Student: The target is a nuclease from Chitinimonas.
Target sequence: MKLATLSSHLLKARSWYCGLALLAIITATGYTFWPDEAPKAHLPIAAGNTLQGRVIEVLDGDTLDLIATNSHTYRVRLSYVDAPERDQPYGPLARQNLEQLLIGKQVLVLVHGQDKYGRLLGEVSRNGQDISEMQLQSGVAWHYLFFAQKQQDARQFARYQQLEETARQQGIGLWQDSQAEAPWDFRRKQHG
Starting binder: MNVTREELDEISRRLQAVLSTLYEILREHGDPDDEEEAHRNPLYQAIERVKKALSDVYAMKRAL

The two are predicted to dock like this:
């Protein structure tokens, strides 16, 4: 029988600890929290579930770190938008906009998935406001068709499209520059 | 250049209609499996080019 060696979160660890063992838990005359010596594991968060946490860092215009109520730190990538890279024109503007919206604040994340690096992909909201919509409205991100076309609800797709178009029409943020380069083209040139 | 607001409004309406049609075509068809193939896809490129033309037209309208 294998010991469960997850980074503990109290609620989920309690469920998992139902599993464990023969253990050395024999020291259990007092409940002892011992350090989790396994590699830090991000608990899987299934698509469709929500996560609540406080934003502790914003990395760029579509990526943030939060401390969740389960005490784990998660890196979250906003779904369906693509902001300029850190070193791309308008990248600092996009990051600053996200910082002003979220740093130190409680947010809700509707999880869409997780990538191979452990980032959660999801919709982030604060007080009912969709943060991807805010980034589009502010002209600091593209509606990202590659991902959105496959997975985004049709009504939300149309809404994101309209927000981007309105920002473009008004010349807001990066759209003051009609030659602004898309982040996917910028990344291709840097890697390619 | 003496392009009128009405002429620019007409141009932007036509480009917006083209863009709408391109989005419909995109939704009707499968897309590439990965991001780098997507950016080479002529349909994605056509969408991007129409958006850039719209940005230029909008900039001309703001300059009036």
Both the structures and the binding outcomes here are computed predictions, not measurements. The first variant carries two substitutions, Gly30 to Met and Ser55 to Asp. Gly30, in a binder loop, has no lasting contact with the target. Ser55, on the binder's third helix, sits against the target's Arg168 and Ser178. What happens?

Tutor: The variant is predicted to bind better, so both substitutions are carried forward and it becomes the incumbent. Asp55 now forms a salt bridge with Arg168, and the backbone of Met30 hydrogen-bonds to Gln149. Opposite charges meeting at Arg168 probably help, but the pair was tested together, so neither substitution can claim the gain.

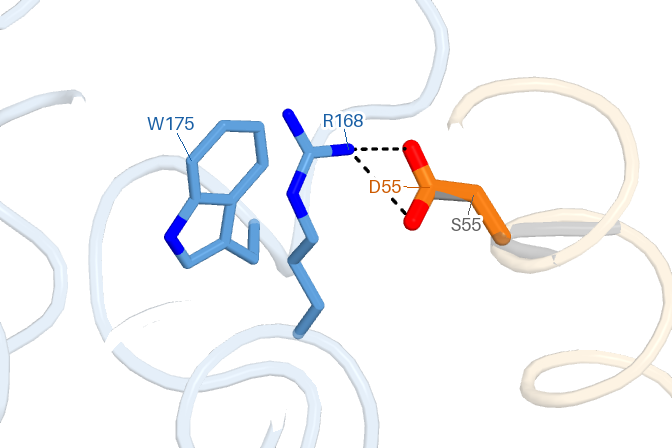
Ser55 to Asp beside the target's Arg168 and Trp175, with the old side chain in gray, the new one in orange and the target's residues in blue. The close-ups each come from a single predicted structure, whose polar contacts are dashed; the text goes by what most predictions agree on, which may be fewer bonds.

Student: Next come Leu26 to Glu and Glu48 to Ser. Leu26, on the first helix, lies against the target's Leu145 and Gln149, while Glu48, on the third, only grazes Trp184. Does a charge at 26 suit that spot?

Tutor: Computed binding goes down by a large margin, and the incumbent stays. Glu26 keeps Gln149, now with a hydrogen bond, but loses Leu145. Nearby, Tyr23 loses Phe157 and Arg27 loses its hydrogen bonds to the backbones of Ala148 and Gln149. A charged side chain is likely a poor partner for greasy Leu145, though Ser48, which touches nothing steadily, was changed at the same time.

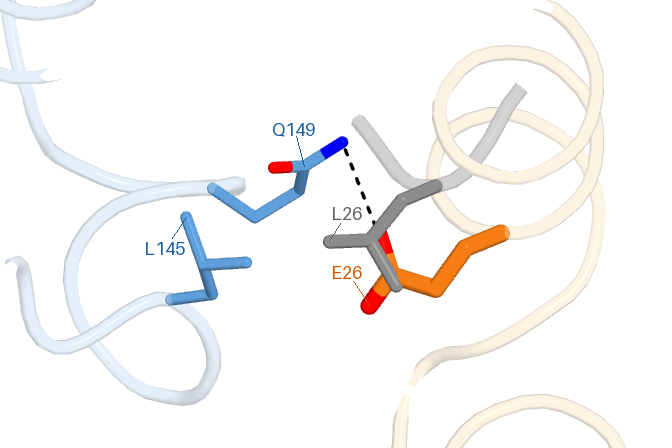
Leu26 to Glu, with the target's Leu145 and Gln149.

Student: Now Leu54 to His alone. This third-helix leucine has only a faint contact with the target's Glu165. Could a polar ring do more there?

Tutor: It makes a new contact, yet predicted binding is essentially unchanged, so the incumbent stays. His54 hydrogen-bonds to Glu165, while the binder's Gln16 loses its own hydrogen bond to that same residue. One polar contact seems to have been traded for another.

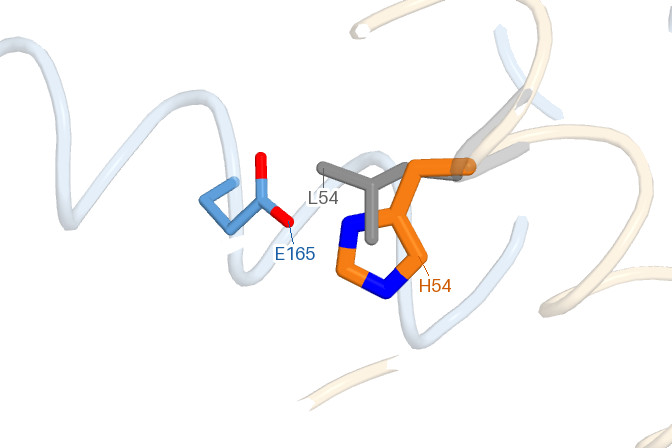
Leu54 to His, with the target's Glu165.

Student: The next variant pairs Leu26 to Met with Tyr44 to Asp. Leu26 rests on Leu145 and Gln149. Tyr44, on the third helix, covers Leu145 and Phe146 and hydrogen-bonds to the backbone of Leu145. Which matters more, the mild swap or the drastic one?

Tutor: The data can't separate them. Together they are predicted to bind much more weakly, and the incumbent stays. The model doesn't place this variant reliably, so its new contacts can't be read. Swapping an aromatic ring for a small negative charge beside Leu145 and Phe146 is a plausible cause, but only an inference.

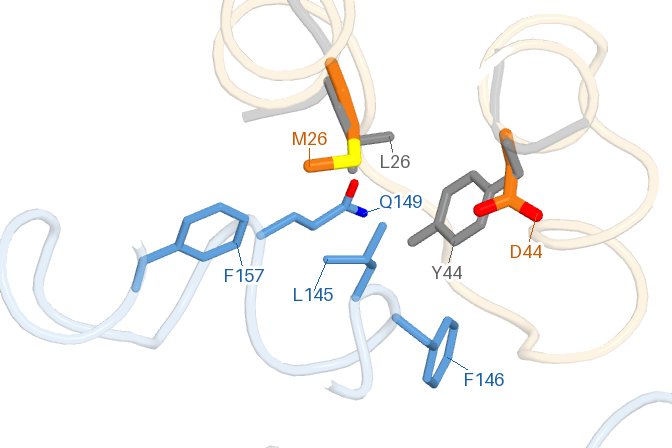
Leu26 to Met and Tyr44 to Asp, with the target's Leu145, Phe146, Gln149 and Phe157.

Student: Two tyrosines change next: Tyr23 to Ile and Tyr58 to Leu. Tyr23, on the first helix, touches Leu145, Phe157 and Gln161. Tyr58, on the third, hydrogen-bonds to Glu165 and lies along Glu165, Arg168 and Gln169. Is greasiness enough at these positions?

Tutor: Apparently not: the variant is predicted to bind worse, and the incumbent stays. Ile23 keeps Leu145 and Phe157 but drops Gln161. Leu58 keeps Arg168 and Gln169 but drops Glu165, and a leucine side chain cannot hydrogen-bond. Arg62 gains a hydrogen bond to the backbone of Trp175, which doesn't make up the difference. The two losses can't be weighed separately.

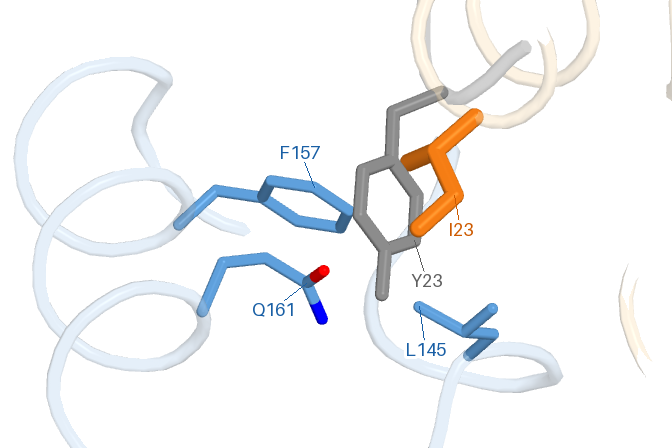
Tyr23 to Ile, with the target's Leu145, Phe157 and Gln161.

Student: Then Arg27 to Met with Glu28 to Ser, both on the first helix. Arg27 hydrogen-bonds to the backbones of Ala148, Gln149 and Gln152 and lies against Gln149 and Phe157. Glu28 just brushes Lys150.

Tutor: Computed binding drops sharply, and the incumbent stays. Again the predicted placement is too uncertain to describe new contacts. Methionine's side chain cannot replace arginine's several hydrogen bonds, which may explain much of the loss, although Glu28 changed too.

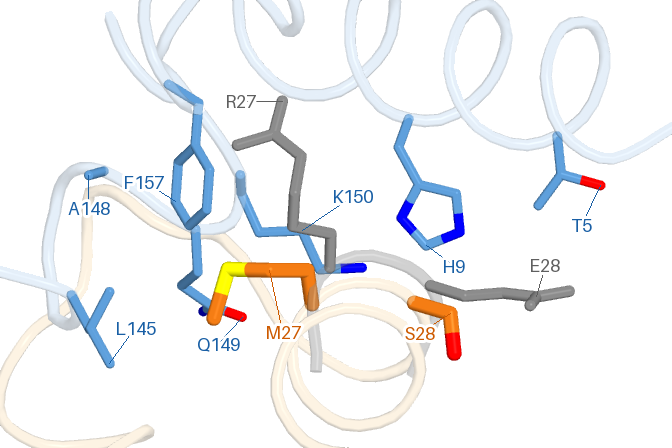
Arg27 to Met and Glu28 to Ser, laid onto the earlier design's pose, with target residues including Ala148, Gln149, Lys150 and Phe157.

Student: Position 28 returns, as Glu28 to Leu, alongside Arg62 to Lys. Near the end of the third helix, Arg62 hydrogen-bonds to the backbones of Arg168 and Gln169 and touches Gln170. Lysine keeps the positive charge; does it keep the job?

Tutor: No. The variant is predicted to bind far worse, and the incumbent stays. Neither Leu28 nor Lys62 holds a steady contact with the target. Charge alone seems not to replace arginine's broader hydrogen-bonding group, but the share owed to Leu28 is unknown.

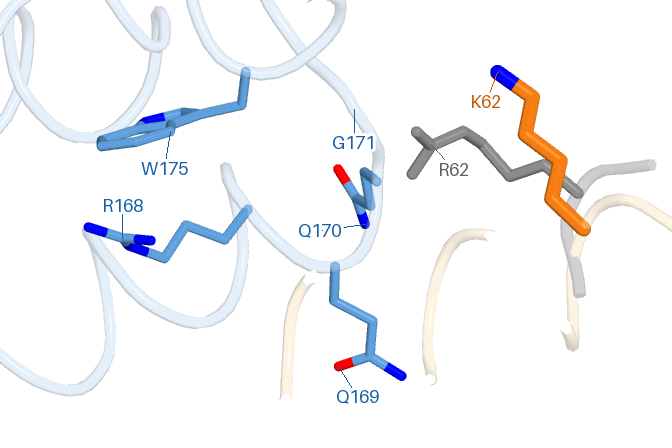
Arg62 to Lys, with the target's Arg168, Gln169, Gln170, Gly171 and Trp175.

Student: Now Met30 to Ile and Lys51 to Met. Met30 gives a backbone hydrogen bond to Gln149. Lys51, on the third helix, forms a salt bridge with Glu164 and lies against Arg168, a residue of like charge. Could removing that clash of charges pay off?

Tutor: Not in this combination: it is predicted to bind more weakly, and the incumbent stays. Met51 still rests on Arg168 but has no charge to pair with Glu164. Ile30 loses the backbone hydrogen bond and only skims Lys150. Losing the salt bridge likely costs something, but the substitution at 30 clouds the verdict.

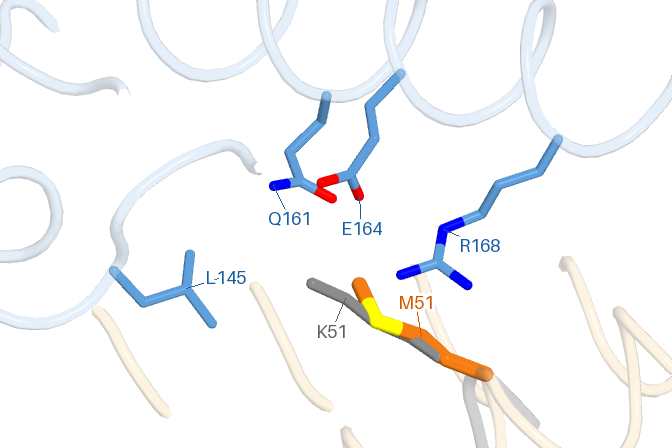
Lys51 to Met, with the target's Leu145, Gln161, Glu164 and Arg168.

Student: Leu26 to Lys comes by itself. The leucine still sits on Leu145 and Gln149. Would a positive charge fare differently from the negative one?

Tutor: Computed binding still goes down, and the incumbent stays. Lys26 loses Leu145 and has only a slight touch on Gln149, while Arg27 loses its contacts with Ala148 and Gln149. Tyr44 and Lys52 pick up hydrogen bonds to the backbones of Phe146 and Ala180, without rescuing the result. With this substitution isolated, the inference is firmer: a charged chain suits the spot beside Leu145 poorly.

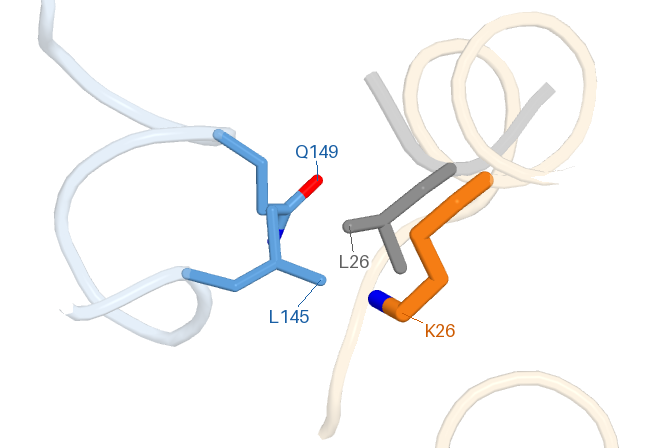
Leu26 to Lys, with the target's Leu145 and Gln149.

Student: Arg62 to Tyr is also a single change. The arginine reaches the backbones of Arg168 and Gln169 and touches Gln170. Can an aromatic ring take over?

Tutor: It is predicted to bind worse, so the incumbent stays. Tyr62 makes no lasting contact at all. Arginine's long, charged side chain appears better matched to this site than a tyrosine ring.

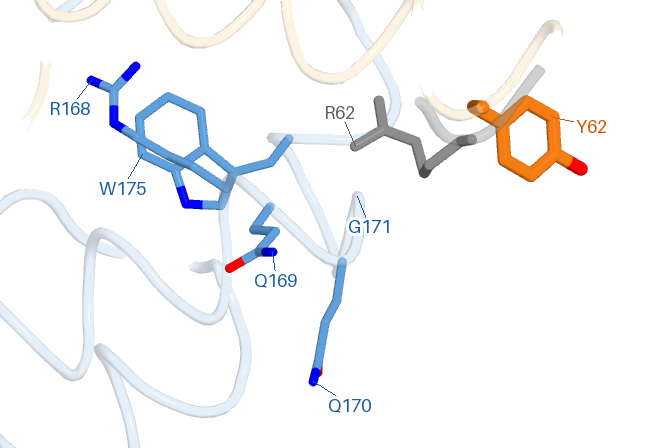
Arg62 to Tyr, with the target's Arg168, Gln169, Gln170, Gly171 and Trp175.

Student: Next is Glu35 to Tyr, on the second helix. Glu35 forms a salt bridge with Arg187, hydrogen-bonds to Tyr144 and rests on Trp184, but it also lies near Asp82, which shares its negative charge.

Tutor: This single substitution is predicted to bind much more weakly, and the incumbent stays. Tyr35 sits against Phe146 but loses the salt bridge and the hydrogen bond to Tyr144. The lost charge pairing with Arg187 probably outweighs any relief from Asp82.

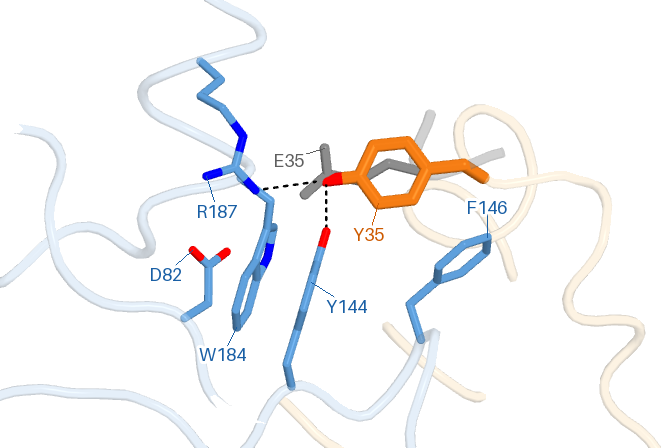
Glu35 to Tyr, with the target's Asp82, Tyr144, Phe146, Trp184 and Arg187.

Student: Tyr58 to Lys follows, alone. The tyrosine hydrogen-bonds to Glu165 and covers Glu165, Arg168 and Gln169. Lysine could, in principle, pair with Glu165.

Tutor: Even so, computed binding falls a long way, and the incumbent stays. The model has no trustworthy placement for this variant, so whether that pairing forms is unknown. Lysine lacks the aromatic ring and brings a positive charge near Arg168, which may be the trouble.

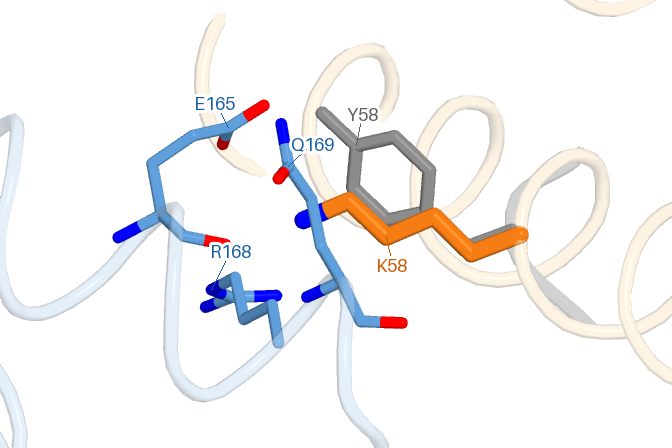
Tyr58 to Lys, laid onto the earlier design's pose, with the target's Glu165, Arg168 and Gln169.

Student: Then Asp34 to Tyr, in the loop, with His39 to Lys, on the second helix. Asp34 has a marginal contact with Phe146, and His39 has one with Trp184.

Tutor: The pair is predicted to bind worse, and the incumbent stays. Tyr34 still only grazes Phe146, while Lys39 actually sits more fully against Trp184. The contacts at these two positions don't explain the drop. Arg27 does lose its hydrogen bond to the backbone of Ala148 and its contact with Gln149, but why is unclear.

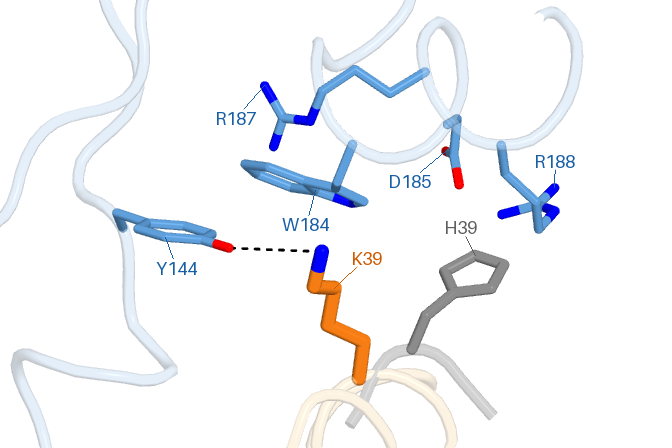
His39 to Lys, with the target's Tyr144, Trp184, Asp185, Arg187 and Arg188.

Student: Ala38 to Phe, on the second helix, is a single change. The small alanine touches only Phe146. Is there room for a large ring?

Tutor: There seems to be: the variant is predicted to bind far better and becomes the new incumbent, with Phe38 carried forward. Phe38 reaches Leu145, Phe146 and Gln149. Tyr44 gains a hydrogen bond to Trp184, though it and Pro32 let go of Phe146. A larger greasy surface against Leu145 and Phe146 is the likely benefit.

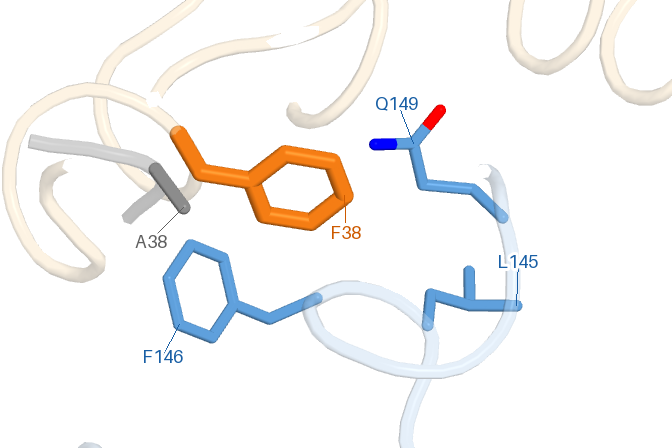
Ala38 to Phe, with the target's Leu145, Phe146 and Gln149.

Student: Now Phe38 to Leu, together with Gln16 to Thr. Phe38 covers Leu145, Phe146 and Gln149; Gln16, on the first helix, barely meets Glu165. Does any greasy side chain do at 38?

Tutor: This one doesn't hold up. Predicted binding is far weaker, and the incumbent stays. Leu38 keeps only Phe146, and Thr16 has no steady contact. Leucine's smaller, non-aromatic side chain likely covers less, though Thr16 may contribute to the loss.

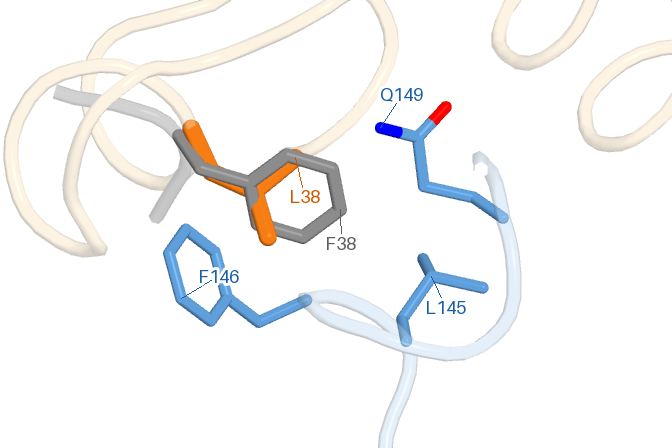
Phe38 to Leu, with the target's Leu145, Phe146 and Gln149.

Student: Glu35 to Phe and Tyr58 to Thr come together. Glu35 has its salt bridge with Arg187, a hydrogen bond to Tyr144 and contact with Phe146. Tyr58 has its hydrogen bond to Glu165 and its cover over Arg168 and Gln169.

Tutor: The variant is predicted to bind much worse, and the incumbent stays. Phe35 lies against Tyr144, Phe146 and Trp184 but cannot pair with Arg187. Thr58 keeps only Gln169, a loss in keeping with its small size. The two effects can't be divided.

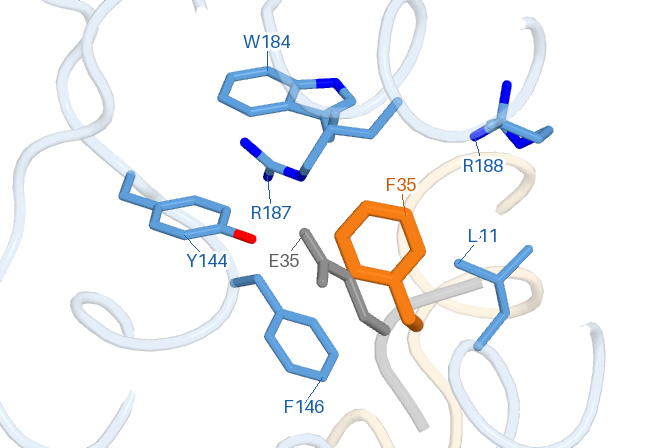
Glu35 to Phe, with target residues including Tyr144, Phe146, Trp184, Arg187 and Arg188.

Student: So which design stands at the end?

Tutor: The one with Met30, Asp55 and Phe38, predicted to bind far better than the starting binder.
Final binder: MNVTREELDEISRRLQAVLSTLYEILREHMDPDDEEEFHRNPLYQAIERVKKALDDVYAMKRAL

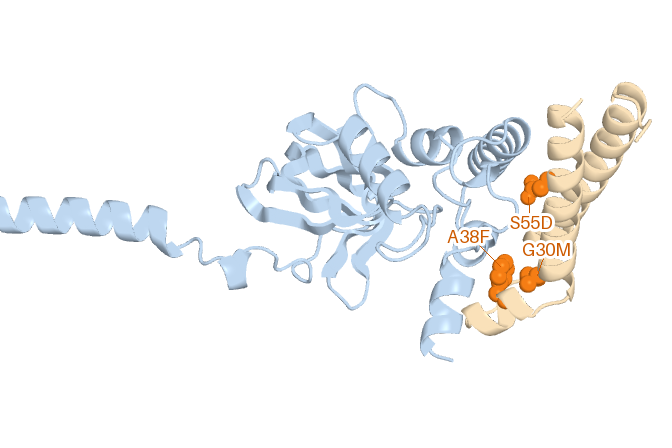
The whole final complex, target in pale blue and binder in pale orange, with the side chains that differ from the start as orange spheres.

Student: What does this target want from a binder?

Tutor: The predictions favor a greasy center with charged and polar contacts around it. At 38, a large aromatic side chain against Leu145 and Phe146 has the clearest support. At 26, they favor an uncharged, greasy residue: Lys fails alone and Glu fails in a pair. Position 58 favors Tyr, since Lys fails alone and Leu and Thr fail in pairs. Tyr at 23 and 44 looks worth keeping, on paired evidence only.

Around that center, Glu35 should stay to meet Arg187, because even aromatic replacements that gain greasy contacts lose out. Arg62 should stay too, as neither Lys nor Tyr replaces it. Arg27, Lys51 opposite Glu164 and Asp55 opposite Arg168 are sensible to keep, but each was tested only alongside another change. So avoid charges beside Leu145, avoid trading away Glu35 or Arg62, and don't count a new contact as a gain until you see what it displaces, as His54 shows.